# Editing a minibinder against a Paenibacillus AraC effector-binding domain

The target is an AraC effector-binding domain-containing protein from Paenibacillus.

Target sequence: MTIENQVQIIDLPEMHFVGLYLTSPFKDHDPVRVEEMKREFNNRKGEIEHVIHPERYYCPSYSSEVLFTYLICMEVESLSNIPKGMIGFTIPPHRYAKVKSKEDPYQCIHDHLNRNGLHNDRRALALEIYPIDHPVWPDEAEVYIPLSEGQPEKGE

Starting binder: MRKVTFDDKVFEGNSNYYVDNEEFIDELIEELKEYGKDLEKYLTLFLMLVAVLGMSEEEAYEEVIKFIKQ

Modelled complex:
């Protein structure tokens, strides 16, 4: 259960995802293409087999200053029979800082990490989870920032 | 085990790797621009090989080039 503006530390198990992707240089970013991809996802998500949570979707993200990335996926039990034009992938178990915030989820997490000497694991994917019906950023998003497993050298 | 399935190919790896080398990425974009609309497909593969499978930037580049030439 996520309490508004309250950061929680949680461990998630190994997860498998199947979905659509868009990666482009930031200078070539086109919001129309993102909207087209969301429409394609809504039209095609029924093709994805072995969906675990049909009531929500995931946007895994990778931080880059040069590349715009957008992934929109369903969590699945296994990576079999990937639909044409979709990507399938597995991420390992990992610890996250999780928040739901109508104001600023990333700032909430950032402040919490700094106060507690925790660190974003920039080598792992962040996650945004939305309800399948009426997804609204940030109000309806649960944001997960992966944490480093090592000891922090400052801010402990 | 980490896996990426992309265009009916399966890639496997063991660890995460962070890509923050903007110069490398800029050069990769310039090199791959000649592939037109497939640029974004190949950048996606590159990113997943690095971020999910933990390949180095150089290893991921070589895998992308092999994928293109198949």
């Amino acid at each position: 259960m996520t309490i508004e503006n309250q950061v929680q530390i949680i461990d998630l198990p190994e997860m498998h995802f199947v979905g659509l992707y868009l990666t482009s240089p930031f200078k070539d970013h086109d919001p129309v293409r993102v909207e087209e991809m969301k429409r394609e996802f809504n039209n095609r998500k029924g093709e994805i087999e072995h969906v675990i949570h049909p009531e929500r979707y995931y946007c895994p993200s990778y931080s880059s200053e040069v590349l715009f990335t957008y992934l929109i996926c369903m969590e699945v039990e296994s990576l079999s029979n990937i639909p044409k034009g979709m990507i399938g992938f597995t991420i390992p178990p990992h610890r996250y800082a999780k928040v739901k915030s109508k104001e600023d989820p990333y700032q909430c997490i950032h402040d919490h990490l700094n106060r507690n000497g925790l660190h974003n694991d920039r080598r792992a994917l962040a996650l945004e989870i939305y309800p399948i019906d009426h997804p609204v950023w940030p109000d309806e998003a649960e944001v997960y920032i992966p944490l480093s497993e090592g000891q922090p050298e400052k801010g402990e | 085990m980490r896996k990426v399935t992309f265009d009916d190919k399966v890639f496997e790896g063991n660890s995460n790797y962070y890509v923050d080398n903007e110069e490398f990425i800029d050069e990769l974009i310039e090199e791959l621009k000649e592939y037109g609309k497939d640029l974004e497909k190949y950048l996606t593969l590159f990113l997943m090989l690095v971020a999910v499978l933990g390949m180095s930037e150089e290893e991921a580049y070589e895998e992308v080039i092999k994928f293109i030439k198949q």

Every structure here is a prediction, and every binding outcome is inferred from those structures rather than measured.

## Step 1: K3R + M48Q

K3R + M48Q gives a predicted loss. In the starting design, K3 on the binder's first strand makes a backbone hydrogen bond with target T90, while M48 on helix 2 rests against target I87 and F89. The edited binder has no reliable placement. Polar glutamine may suit that greasy patch poorly, though either edit could be responsible. The starting sequence remains the working design.

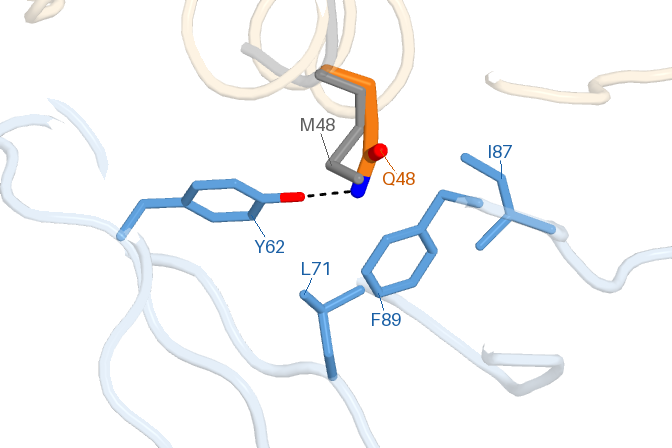
M48Q near target Y62, L71, I87 and F89, with the old side chain gray, the new one orange and target residues blue. In every panel, a dashed line is a polar contact in that particular model; some don't hold up in repeat predictions, and the text doesn't count them.

## Step 2: F6V + N16F

With F6V + N16F, the design is expected to be a weaker binder. The strand's F6 originally lies against target Y21 and I87, and loop residue N16 hydrogen-bonds to the backbone of target R123. Valine has less reach, and phenylalanine's side chain cannot make that bond. Either could matter, but the new complex is too uncertain to tell.

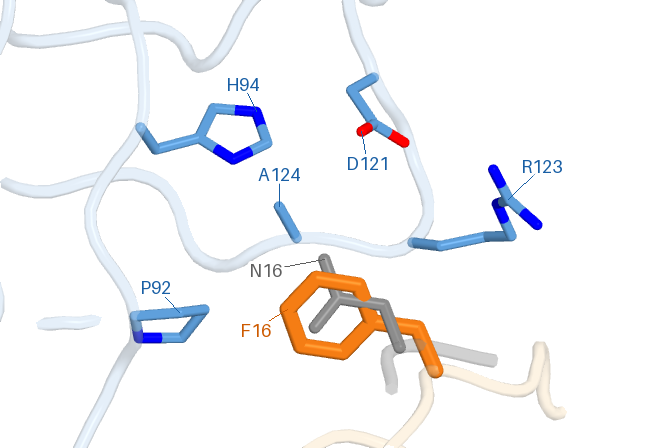
N16F beside target R123 and its neighbors.

## Step 3: K3V + L43V

Predicted affinity decreases with K3V + L43V. Binder V3 keeps the backbone bond to target T90 and adds contact with target L79. On helix 2, however, V43 trades target T23 for L67, and binder I29 loses target P25. Valine generally favors strands over helices, so position 43 may be the costlier edit.

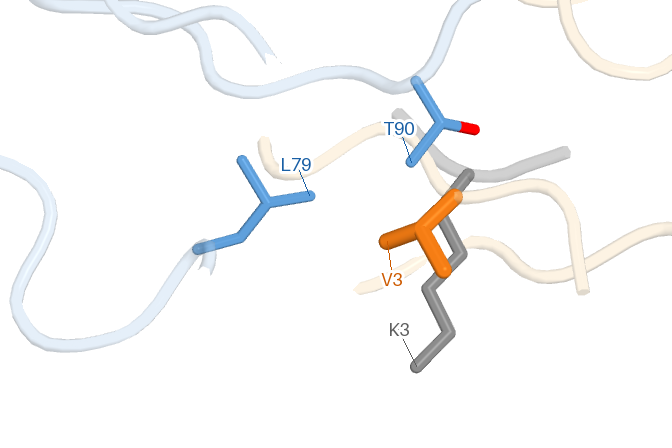
K3V with target L79 and T90.

## Step 4: E22D + L47M

E22D + L47M brings a predicted gain and becomes the working design. On helix 1, E22 sat close to target E65, pairing two negative charges. The shorter aspartate still touches target V66 but avoids that encounter. On helix 2, flexible M47 keeps leucine's contact with target Y62 and exchanges T69 for L67. Less repulsion and a better hydrophobic fit are both plausible explanations.

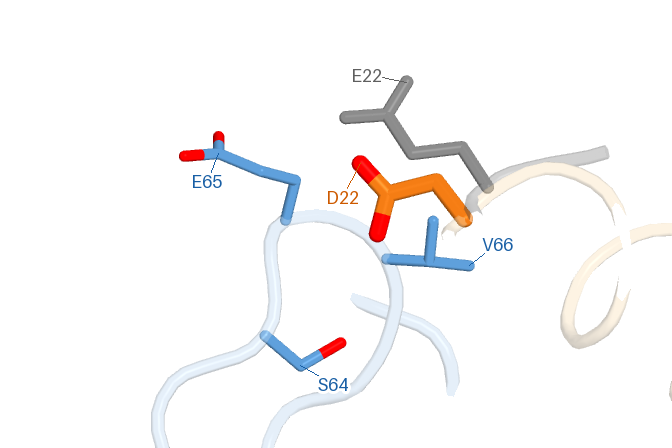
E22D beside target S64, E65 and V66.

## Step 5: E40N + T44F

E40N + T44F makes a poorer predicted binder. Both sit on helix 2, where E40 forms a salt bridge with target R33 and T44 hydrogen-bonds to target T23. N40 gives up the bridge for hydrogen bonds to T23, while F44 spreads across target Y21, T23, L71 and I87. The binder shifts, and its strand residues V4, T5 and F6 lose packing. The new contacts apparently do not repay those losses.

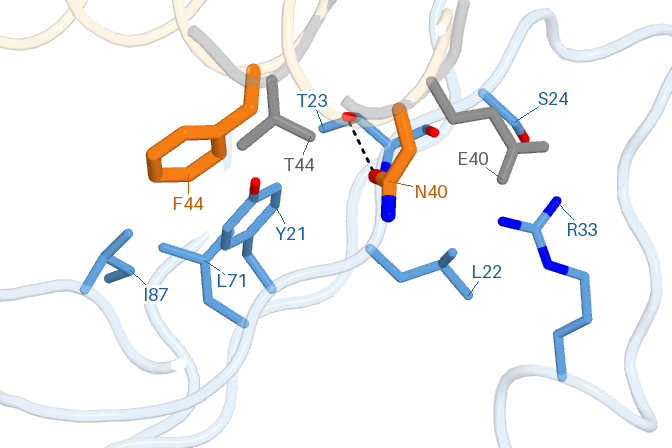
E40N + T44F among target Y21, T23, R33, L71 and I87.

## Step 6: E40N + T44K

E40N + T44K produces a large predicted loss, with no dependable binding arrangement. Asparagine again cannot form the salt bridge to target R33. Only position 44 differs from the previous variant, so lysine seems even less welcome there than phenylalanine, perhaps because it brings a long, charged side chain against target Y21 and T23.

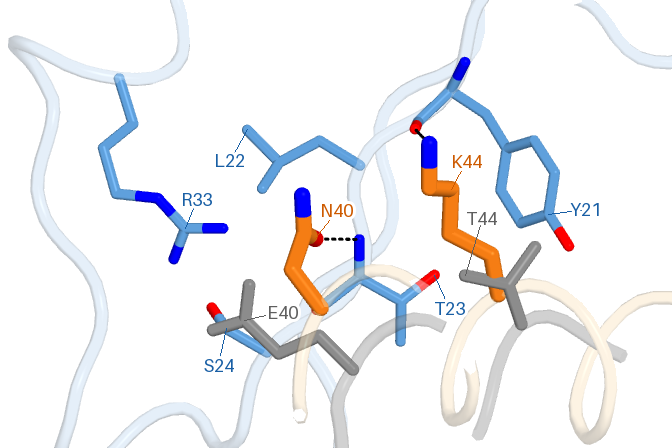
E40N + T44K near target Y21, T23 and R33.

## Step 7: D22L + E40R

The D22L + E40R variant is expected to be a weaker binder. L22 touches target V66 just as aspartate did, but R40 puts a positive charge beside target R33, probably turning attraction into repulsion. Binder helix 1 also loses packing through I25 and I29, despite new contacts elsewhere.

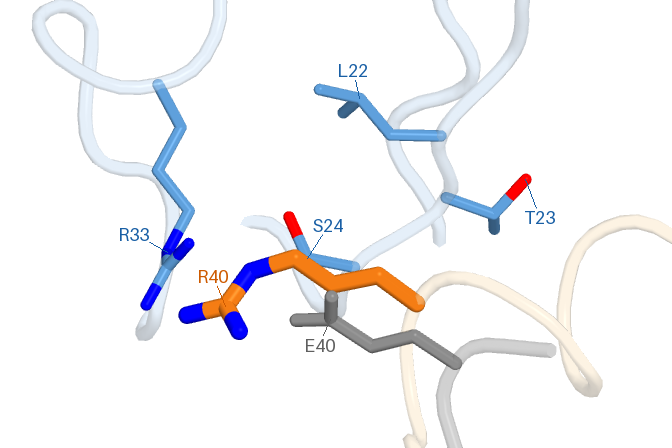
E40R with target L22, T23, S24 and R33.

## Step 8: I29L + V52A

For I29L + V52A, predicted affinity decreases. On helix 1, L29 preserves isoleucine's contacts with target P25 and L67. On helix 2, V52 sat against target F89, which alanine only grazes. That lost hydrophobic contact is the likelier cause.

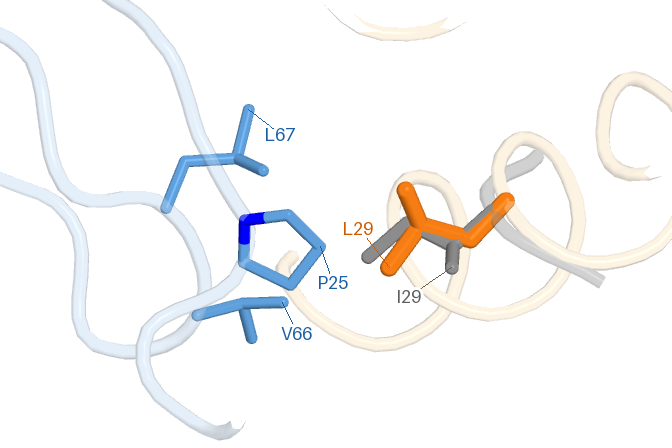
I29L with target P25, V66 and L67.

## Step 9: Y18I + D22M

Y18I + D22M is a poorer predicted binder. In the loop, I18 settles against target R123, which tyrosine only brushed in the working design, and M22 retains target V66. The losses lie elsewhere: binder I29 leaves target P25 and L67, and binder E40 leaves target S24. The local contacts do not explain why.

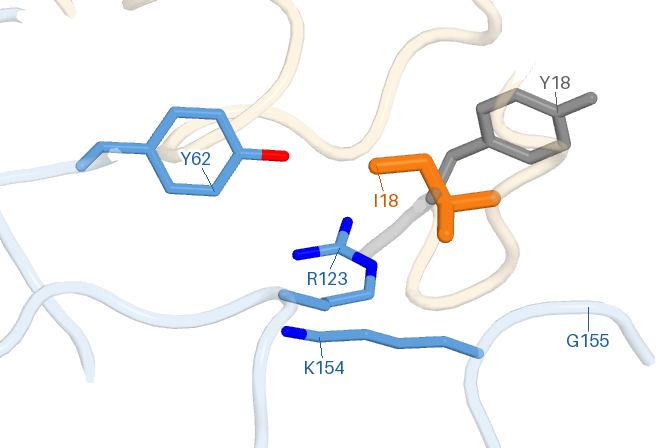
Y18I near target Y62 and R123.

## Step 10: K3Q + M48L

A predicted loss follows K3Q + M48L. Binder Q3 keeps the backbone bond to target T90 and reaches L79. Binder M48 had spanned target L71, I87 and F89, whereas branched leucine touches Y21 and I87. Binder V4 also loses target I87. This patch may need methionine's reach as well as its hydrophobicity.

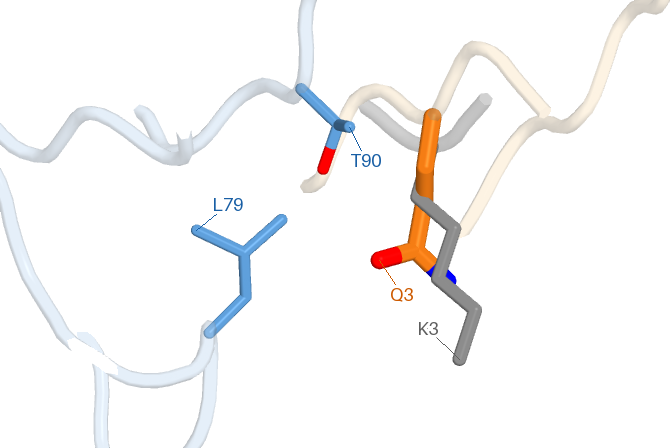
K3Q with target L79 and T90.

## Step 11: D20R + E40K

Predicted affinity decreases sharply with D20R + E40K. Loop residue D20 hardly met the target, while R20 hydrogen-bonds to target Y62 and the backbone of S63 and R122. But K40 replaces the salt bridge to target R33 with like charges, the binder shifts, and its M47 loses target L67. The charge reversal at 40 is again a suspect, although R20 could also drive the shift.

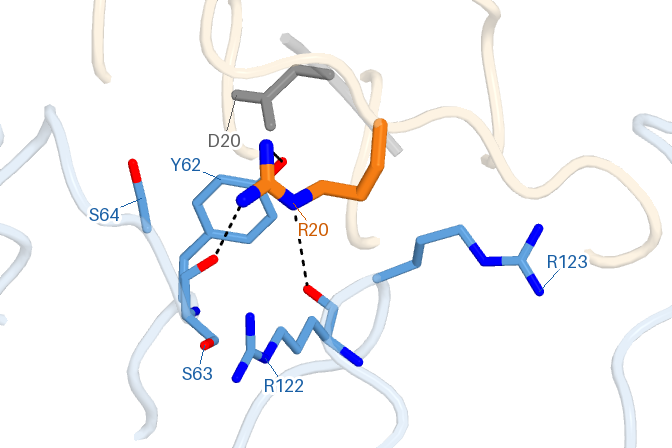
D20R among target Y62, S63, S64, R122 and R123.

## Step 12: T5I + I65V

T5I + I65V is expected to be a stronger binder, and both edits join the working design. Binder I5 keeps threonine's backbone bond to target G88 and its contact with I82, and adds target L79. Isoleucine suits both a strand and these nonpolar neighbors. Position 65, on binder helix 3, has no persistent target contact before or after, making T5I the likelier contributor.

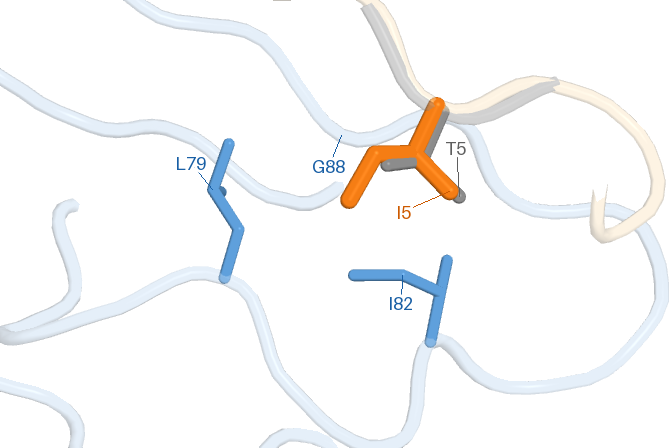
T5I with target L79, I82 and G88.

## Step 13: Y18F + A51G

Y18F + A51G results in a predicted loss. Without its hydroxyl, binder residue 18 cannot keep the hydrogen bond it now makes to target S63's backbone, though its ring contacts Y62 and R123. On helix 2, G51 gives up alanine's contact with target Y62, and glycine may also loosen the helix.

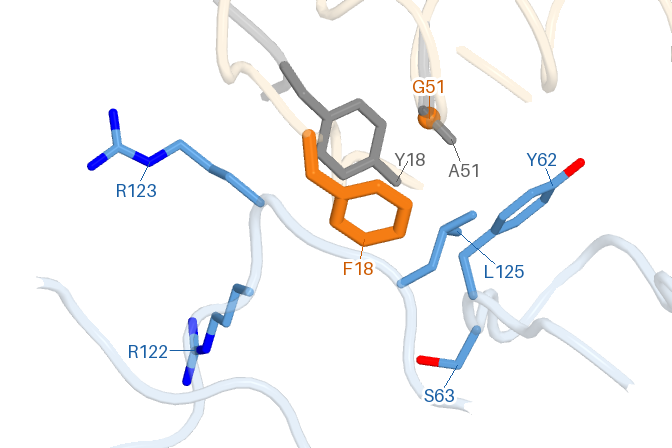
Y18F + A51G near target Y62, S63, R123 and L125.

## Step 14: N16Q + M47Y

Predicted affinity decreases with N16Q + M47Y. Binder N16 was only skimming the target by this stage, and Q16 makes no lasting contact. Binder Y47 hydrogen-bonds to target Y62's backbone but exchanges L67 for T69. A rigid ring may fit here less comfortably than methionine, despite the added bond.

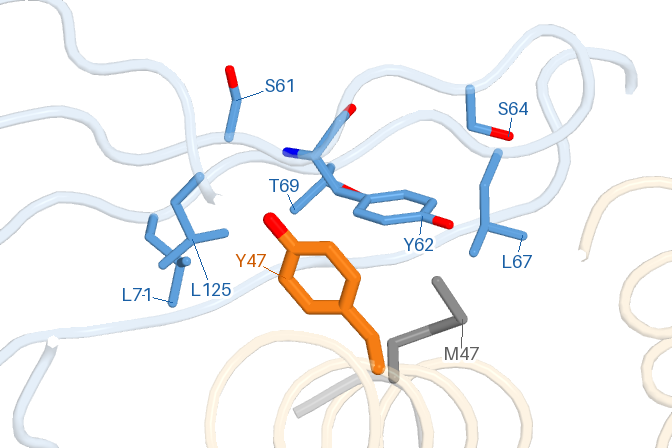
M47Y among target Y62, L67, T69 and nearby residues.

## Step 15: I25S + M48E

I25S + M48E is a much poorer predicted binder. On helix 1, serine abandons isoleucine's packing against target V66 and L67. Binder E48 loses target L71 and holds a charge against I87 and F89, where shedding water is probably costly. A new salt bridge from binder E30 to target K27 does not make up the difference.

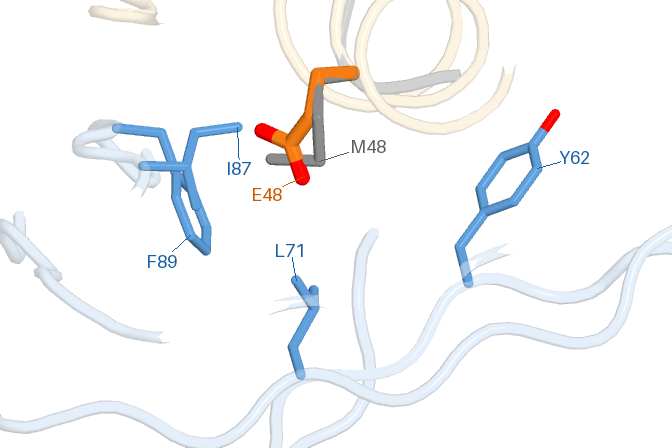
M48E against target Y62, L71, I87 and F89.

## Step 16: N16D + A51L

Predicted affinity increases with N16D + A51L, which becomes the working design. Binder L51 meets target Y62 as alanine did, but offers more hydrophobic surface. Binder D16 only brushes target R123, though its negative charge may suit that neighbor. Elsewhere, binder D22 gains hydrogen bonds to target S64 and the E65 backbone. Either edit could underlie the gain.

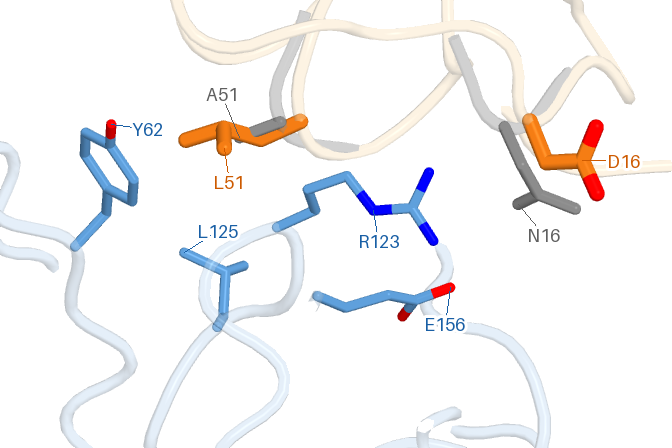
N16D + A51L near target Y62, R123, L125 and E156.

## Step 17: D26P + L51A

D26P + L51A is expected to be a weaker binder. On helix 1, D26 touched target V66; proline loses that contact and lacks the backbone NH that helps hold a helix together. Binder A51 still reaches target Y62, but binder T44 loses its bond to target T23's backbone. With proline also present, this is no clean test of leucine at 51.

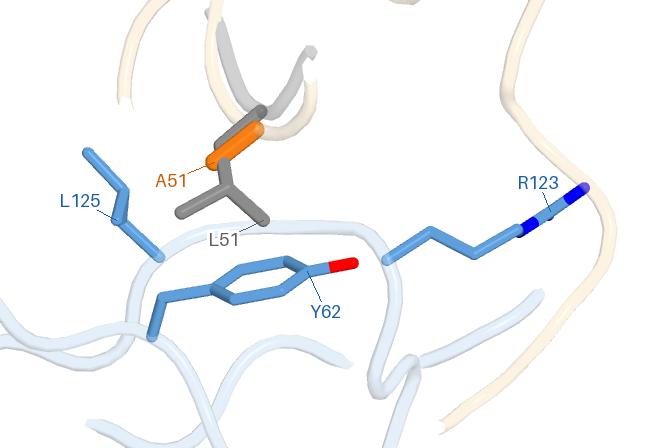
L51A with target Y62, R123 and L125.

## Step 18: K3R + D26P

K3R + D26P yields a predicted loss. Binder R3 preserves the backbone bond to target T90, and P26 touches target V66 this time. However, binder D22 loses its hydrogen bonds to target S64 and E65 and its packing on V66. Proline distorting helix 1 would fit both this step and the previous one.

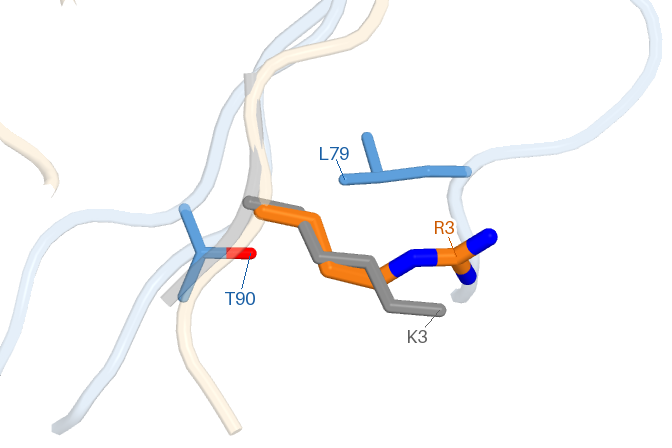
K3R with target L79 and T90.

## What this target wants

The best design comes from step 16 and carries T5I + N16D + E22D + L47M + A51L + I65V. It is a far better predicted binder than the start, with a confidently modelled interface.

Final binder: MRKVIFDDKVFEGNSDYYVDNDEFIDELIEELKEYGKDLEKYLTLFMMLVLVLGMSEEEAYEEVVKFIKQ

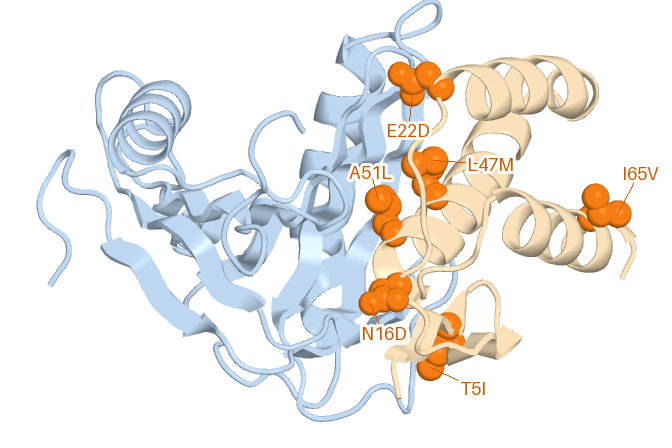
The final complex, with the target pale blue, the binder pale orange and side chains that differ from the start as orange spheres.

Edits came in pairs, so individual preferences remain inferences. The predictions favor a binder strand whose backbone pairs with target G88 and T90, with hydrophobic V4, I5 and F6 covering target L79, I82, I87 and Y21.

On binder helix 2, they favor acidic E40 opposite target R33, small polar T44 at target T23, and nonpolar L43. Flexible methionines suit positions 47 and 48, with M48 spanning target L71, I87 and F89, while L51 and V52 cover target Y62 and F89. On helix 1, they favor short, hydrogen-bonding D22 near target S64, and hydrophobic I25 and I29 along target V66, L67 and P25.

In the binder, the predictions argue against positive charge at 40, large side chains at 44, polar ones at 25 or 48, proline at 26, and shrinking 51 or 52. Extra hydrogen bonds are not expected to help if they come at the cost of this packing or the salt bridge.